# Mutating a minibinder against a MerR-type helix-turn-helix protein

The starting design is an 88-residue minibinder that lays its third and fourth helices against an HTH MerR-type domain-containing protein from Turicimonas.

Target: MKIGELAKITGCQVGTIRFYETSGLLPAAPRTQGNYRVYGEEHKKALQFILHCRALDLSIDEVKELINLKSAQASDARKAHSIIENHILEINKKITQLESLKSELEFLAHKCGHDHREEKGETCCLIEALHQ

Starting binder: QFLFNLNRRNLRPLLRNPPFLEYLLREFLRMSDREGEAFILELFAILDGGDEDDEDGDDDDDDDDDYDDLTAIYEDFMRVRRRRRRRQ

Backbone model:
Amino acid sequence: MKIGELAKITGCQVGTIRFYETSGLLPAAPRTQGNYRVYGEEHKKALQFILHCRALDLSIDEVKELINLKSAQASDARKAHSIIENHILEINKKITQLESLKSELEFLAHKCGHDHREEKGETCCLIEALHQ
Amino acid sequence: QFLFNLNRRNLRPLLRNPPFLEYLLREFLRMSDREGEAFILELFAILDGGDEDDEDGDDDDDDDDDYDDLTAIYEDFMRVRRRRRRRQ
């Protein structure tokens, strides 16, 4: 199939498919007599694996490592688990940071909601706190 | 925002312009890892042209050097970022 067909059936942009090919994540596609790259079922399966990993928020470098671990070797299985476990740690760090941000916003909203007695000429305590 | 007015035709010569590449590198190094990846993939999307008329396929073959060049630029940027992280 042409690259445009592969893009349609996978939902992946053509430029992204070309990046994966030039960076070595996808096998190079052979050309036909008409100078078109021909993508087969193996390219579709490889791209679907890459897209699945990317949907899990794995980095390009992490996907590169996982692609090289496609054997049933026990050492490769342990390495794949390590990659995923390290990624879970990174996700947990983001969750902690977002929880802290949420708590700060909740504190600000609670503080201003408690003391809010609007009279003409008074400034908003929430807006003033944001200026700090 | 930087990418607002870029298209395939004006991006191609910029990929071979050292002051532009230095600027791109500085911006890339300020980004988070995910922002940097998204930034580079956006450049690939621009380089692809978004041209709906390229059904003839000959343009794909003529553009291989541009994709290889942008890939090499990305790999150089990643090497610089890895070096800076080791020094810190």

On binder helix 3, L41 and F44 rest against target F19, R34 pairs with target D57, and E37 pairs with target R54. On helix 4, Y74 also meets F19, while D64 forms salt bridges with target R18, R31 and R37.

All structures and outcomes here come from computation, not measurement. Each mutant is compared with the parent, the best design so far.

## E37A, G57P and D64N

From what the model says, this mutant likely diminishes binding greatly. No reliable pose emerges. Binder A37 cannot keep the R54 salt bridge or the hydrogen bond to the target's I60 backbone, and N64 lacks the charge that suited the arginines. Either loss could matter, as could a proline stiffening the binder loop.

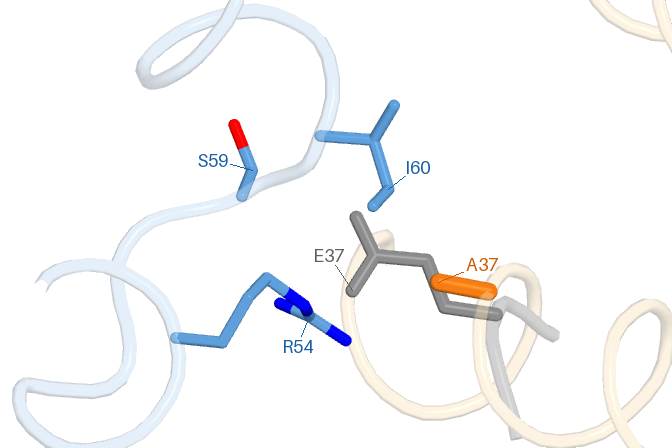
E37A beside target R54, S59 and I60, with the old side chain gray, the new one orange and target residues blue. Each close-up shows one of several predicted models, with close polar atoms joined by dashes; the text follows the consensus of the predictions, so the two can differ.

## E37Y, F44A and D56E

If we introduce these mutations, we see much looser predicted binding. Binder Y37 hydrogen-bonds to target Y20 but gives up the R54 salt bridge, and A44 no longer reaches F19. A new salt bridge from loop residue E56 to target K8 apparently cannot compensate.

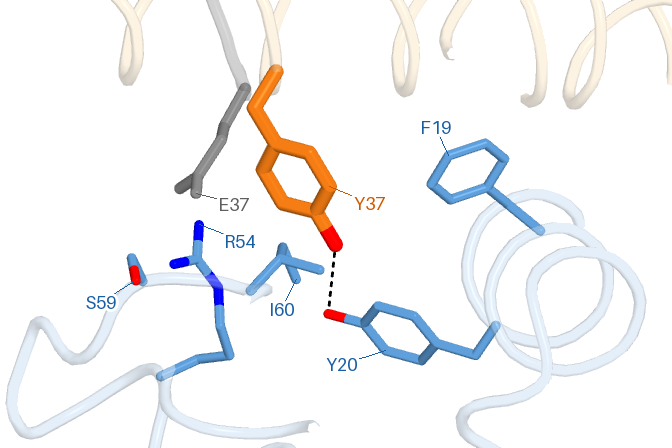
E37Y with target F19, Y20, R54 and I60.

## D56E and D64E

The computed verdict on this pair is essentially unchanged binding. Binder position 56 makes no lasting contact as either acid. E64 loses target R18 but still pairs with R31 and R37, suggesting that this basic patch accepts the longer side chain.

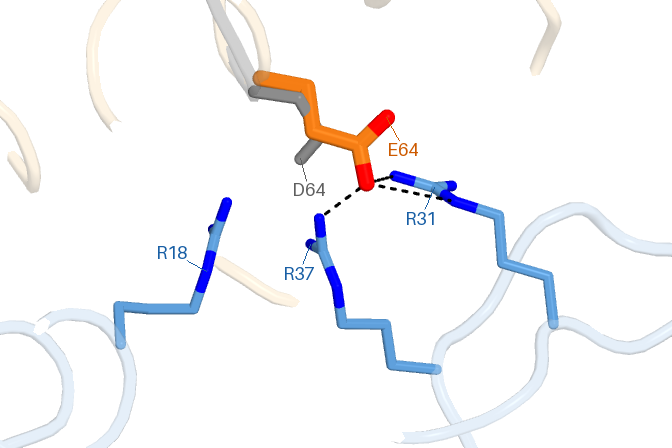
D64E with target R18, R31 and R37.

## A45N and T71S

When these mutations are introduced, the modelled complex is tighter. Binder A45 only grazed target Q13, whereas N45 hydrogen-bonds to Q13, T16 and the backbone of G15 and T16. An amide, both donor and acceptor, suits this polar spot. On helix 4, S71 loses the threonine's hydrogen bond to target T22. The contacts point to N45, though neither mutation is tested alone. Both are carried forward in the new parent.

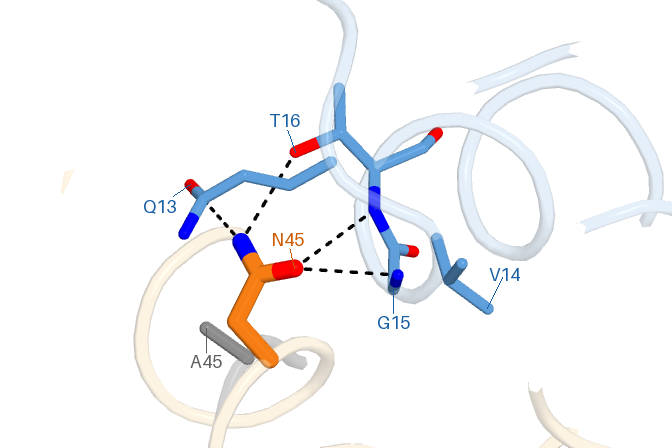
A45N with target Q13, G15 and T16.

## I40F and D64E

This pair seems, in the model, to diminish affinity. In the parent, binder I40 lies against target F19, but F40 finds no stable contact. E64 again trades away R18. Since D64E was tolerated earlier, the lost hydrophobic contact is the likelier cause.

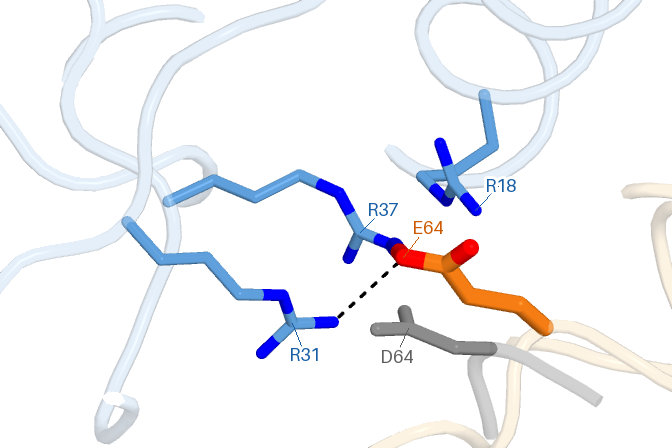
D64E beside target R18, R31 and R37.

## E37V, D58E and D61P

From what the model says, these mutations likely weaken binding. Binder V37 still touches target I60 but can make neither the salt bridge nor the backbone hydrogen bond. Binder P61 abandons target R31 and N35 and may disturb helix 4, while E58 loses only glancing contacts. Lost polar pairings plausibly explain the decline.

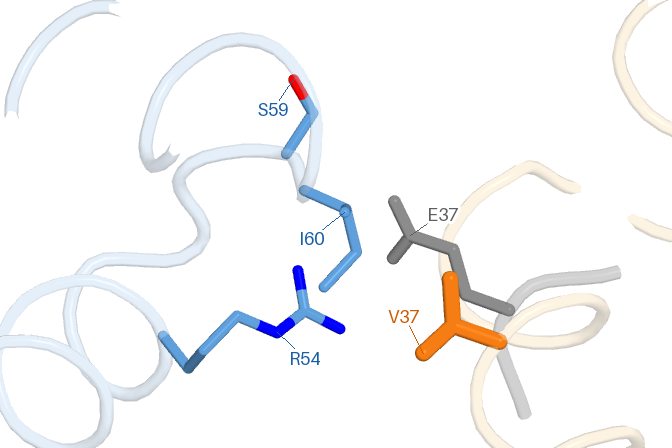
E37V with target R54, S59 and I60.

## L41Q and Y67F

With this pair, we see looser predicted binding. Binder Q41 keeps the leucine's packing against target T16 and F19 and adds a hydrogen bond to T16. F67 rests on target R18 as the tyrosine did. The contacts do not explain the result.

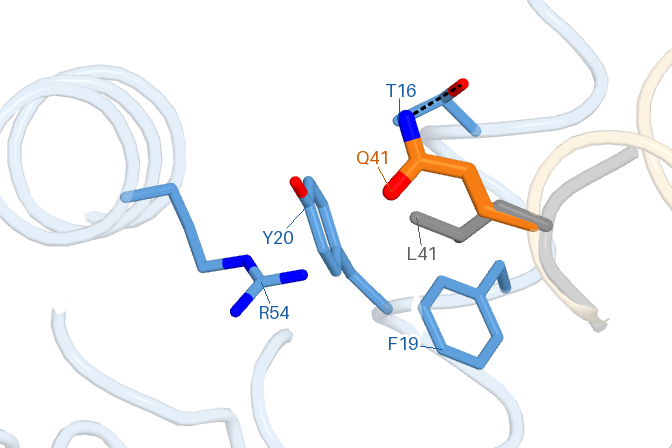
L41Q with target T16, F19, Y20 and R54.

## N45Y and D56E

The computed verdict here is reduced binding. Binder Y45 leans on target Q13 but loses the asparagine's hydrogen bonds, and E56 leaves target K2. D56E was tolerated before, so the result supports a role for the small amide at position 45.

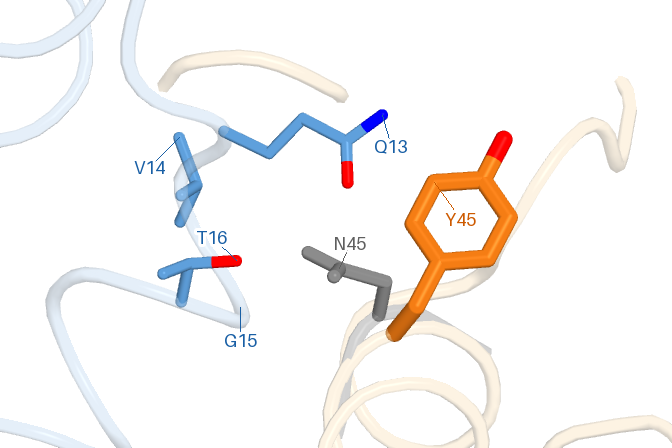
N45Y with target Q13, G15 and T16.

## F44L and D59F

When this pair is introduced, the modelled complex is far weaker. Binder L44 keeps target G15 and F19 but loses R18, and neighboring N45 slips off G15. In the loop, F59 gives up the aspartate's contact with target Y36. Leucine may be a poor substitute for a broad, flat ring, although the loop mutation could contribute.

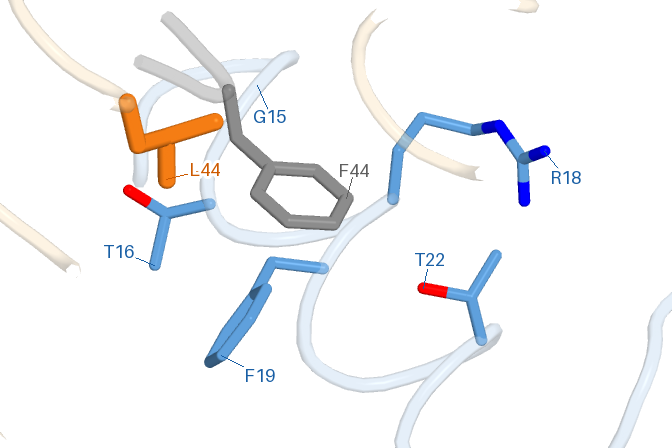
F44L with target G15, R18 and F19.

## E37D and E75Y

These mutations seem, in the model, to diminish affinity sharply. Binder D37 retains the links to target R54 and I60, but I40 loses F19 and F44 loses G15, perhaps because the shorter acid repositions helix 3. Y75 also forfeits a salt bridge to target K64, so the cause remains uncertain.

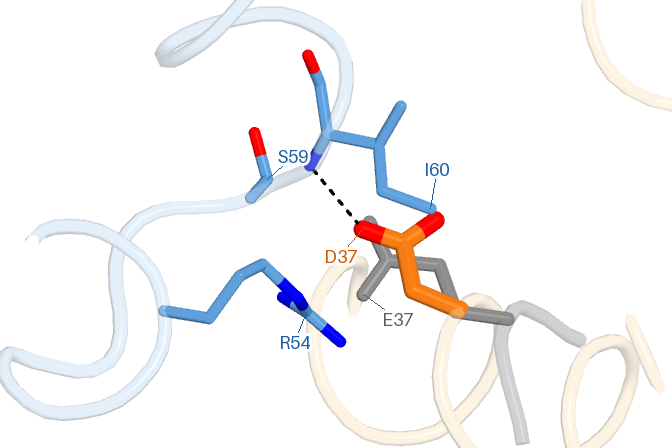
E37D with target R54, S59 and I60.

## I40F and Y67E

From what the model says, this pair likely diminishes binding. Binder E67 adds salt bridges to target R18 and R37, but the pose shifts and F40 scarcely reaches F19. Added charge pairs evidently do not guarantee a better fit.

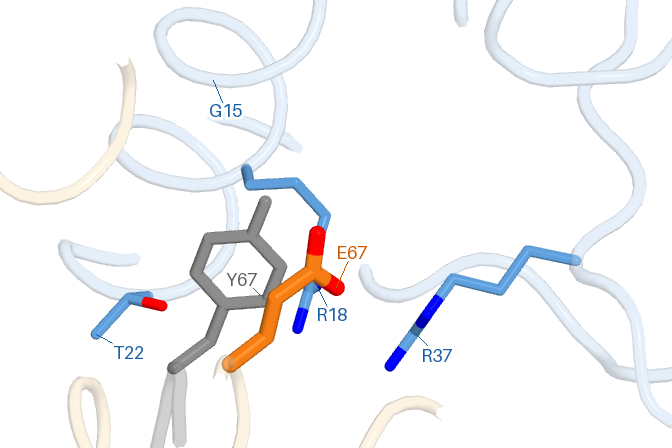
Y67E with target G15, R18, T22 and R37.

## F44D and D56T

If we introduce these mutations, predicted binding is much looser. The model finds no dependable pose. Binder D44 replaces the ring that covered target G15, R18 and F19 with a charge that is costly to bury. This probably matters more than changing loop residue D56, which touched K2.

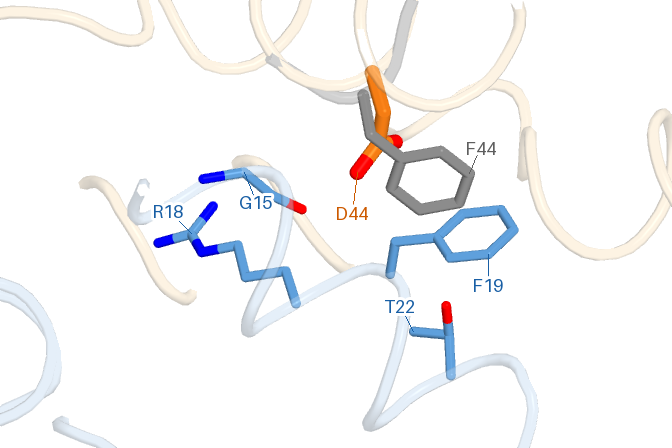
F44D with target G15, R18 and F19.

## D58M, D64E and M78K

The computed verdict on this mutant is roughly unchanged binding. Binder K78 forms a salt bridge with target D61, which the methionine only brushed. E64 again loses R18, and M58 makes no lasting contact. Any gains and losses appear to balance.

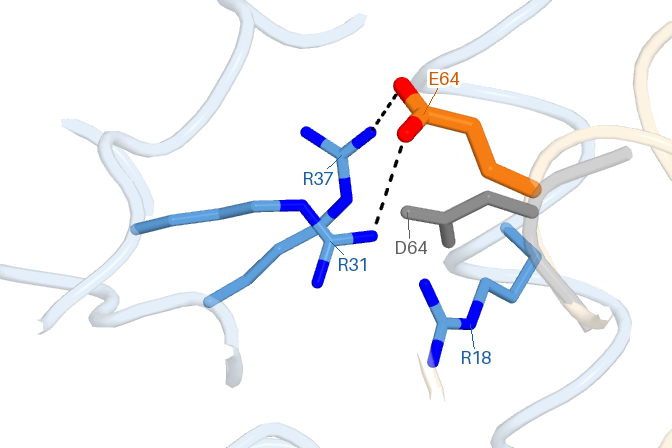
D64E among target R18, R31 and R37.

## D48G, D64E and M78R

When these mutations are introduced, the modelled complex is tighter. Binder R78 pairs with target D61, and E64, though it loses R18, now packs against R31 and R37 as well as pairing with them. G48 gives up contact with target V14. Arginine's broader charged group may help, as may removing an acid beside a hydrophobic residue, but no mutant separates these effects. All three mutations pass into the new parent.

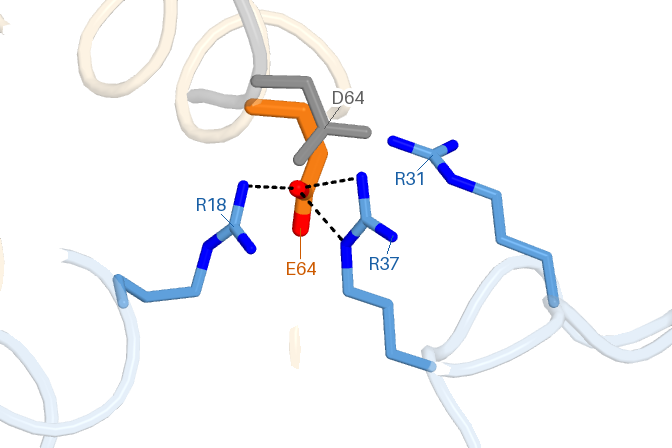
D64E next to target R18, R31 and R37.

## F20W, L41Q and Y67F

This combination seems to leave predicted affinity about intact. Binder W20, on helix 2, stays clear of the target, and F67 still rests on R18. Q41 hydrogen-bonds to target T16 and now R54, while I40 loses F19. The R54 bond may offset the cost seen earlier with L41Q and Y67F, but the parent differs too.

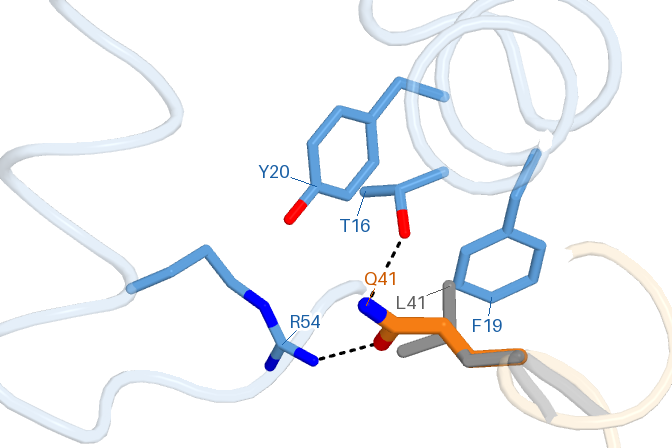
L41Q beside target T16, F19 and R54.

## E37R, F44I and E64D

From what the model says, these mutations likely diminish binding greatly. No trustworthy pose remains. Binder R37 would bring a positive charge toward target R54, and I44 removes the ring beside F19. E64D merely restores an acid that earlier parents carried, making it the least likely cause.

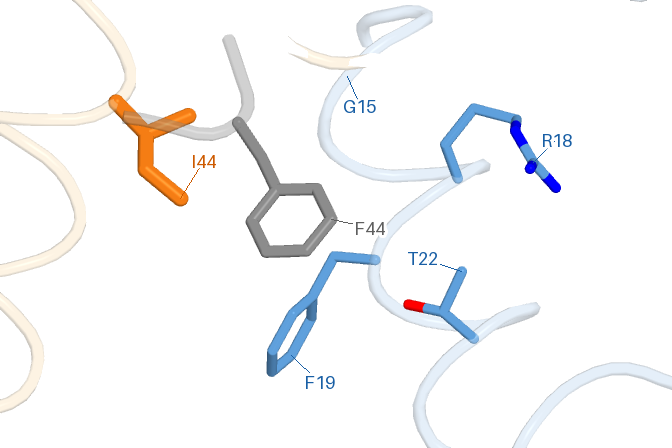
F44I laid onto the parent's pose, with target G15, R18 and F19.

## The resulting design

The best design carries A45N, D48G, D64E, T71S and M78R. Its modelled interface is confident, and it is predicted to bind far better than the starting design.

Final binder: QFLFNLNRRNLRPLLRNPPFLEYLLREFLRMSDREGEAFILELFNILGGGDEDDEDGDDDDDDEDDYDDLSAIYEDFRRVRRRRRRRQ

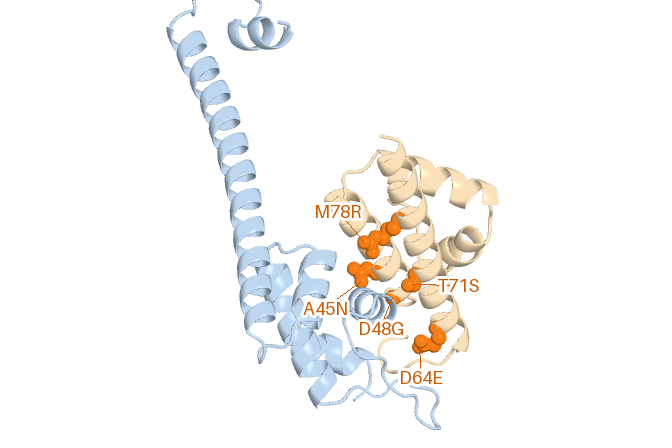
The final complex, with the target pale blue, the binder pale orange and side chains that differ from the start shown as orange spheres.

## What the target asks of a binder

The predictions favor a hydrophobic center around target F19, formed by binder I40, L41, F44 and Y74, with Y67 against target R18. Every mutant replacing F44 fares far worse, and both with I40F fare worse, though always alongside other mutations.

Around that center, they favor matched polar groups on the binder: glutamate at 37 for target R54 and the I60 backbone, asparagine at 45 for the Q13 to T16 stretch, and either acid at 64 for R31 and R37. The best design also sets binder R78 against target D61, binder D61 against target N35, and the unmutated binder R34 against target D57.

The changes to avoid, on these predictions, are shortening or removing the acid at 37, losing the ring at 44, and putting a bulky aromatic at 40 or 45. New salt bridges or hydrogen bonds elsewhere do not appear to repay those losses.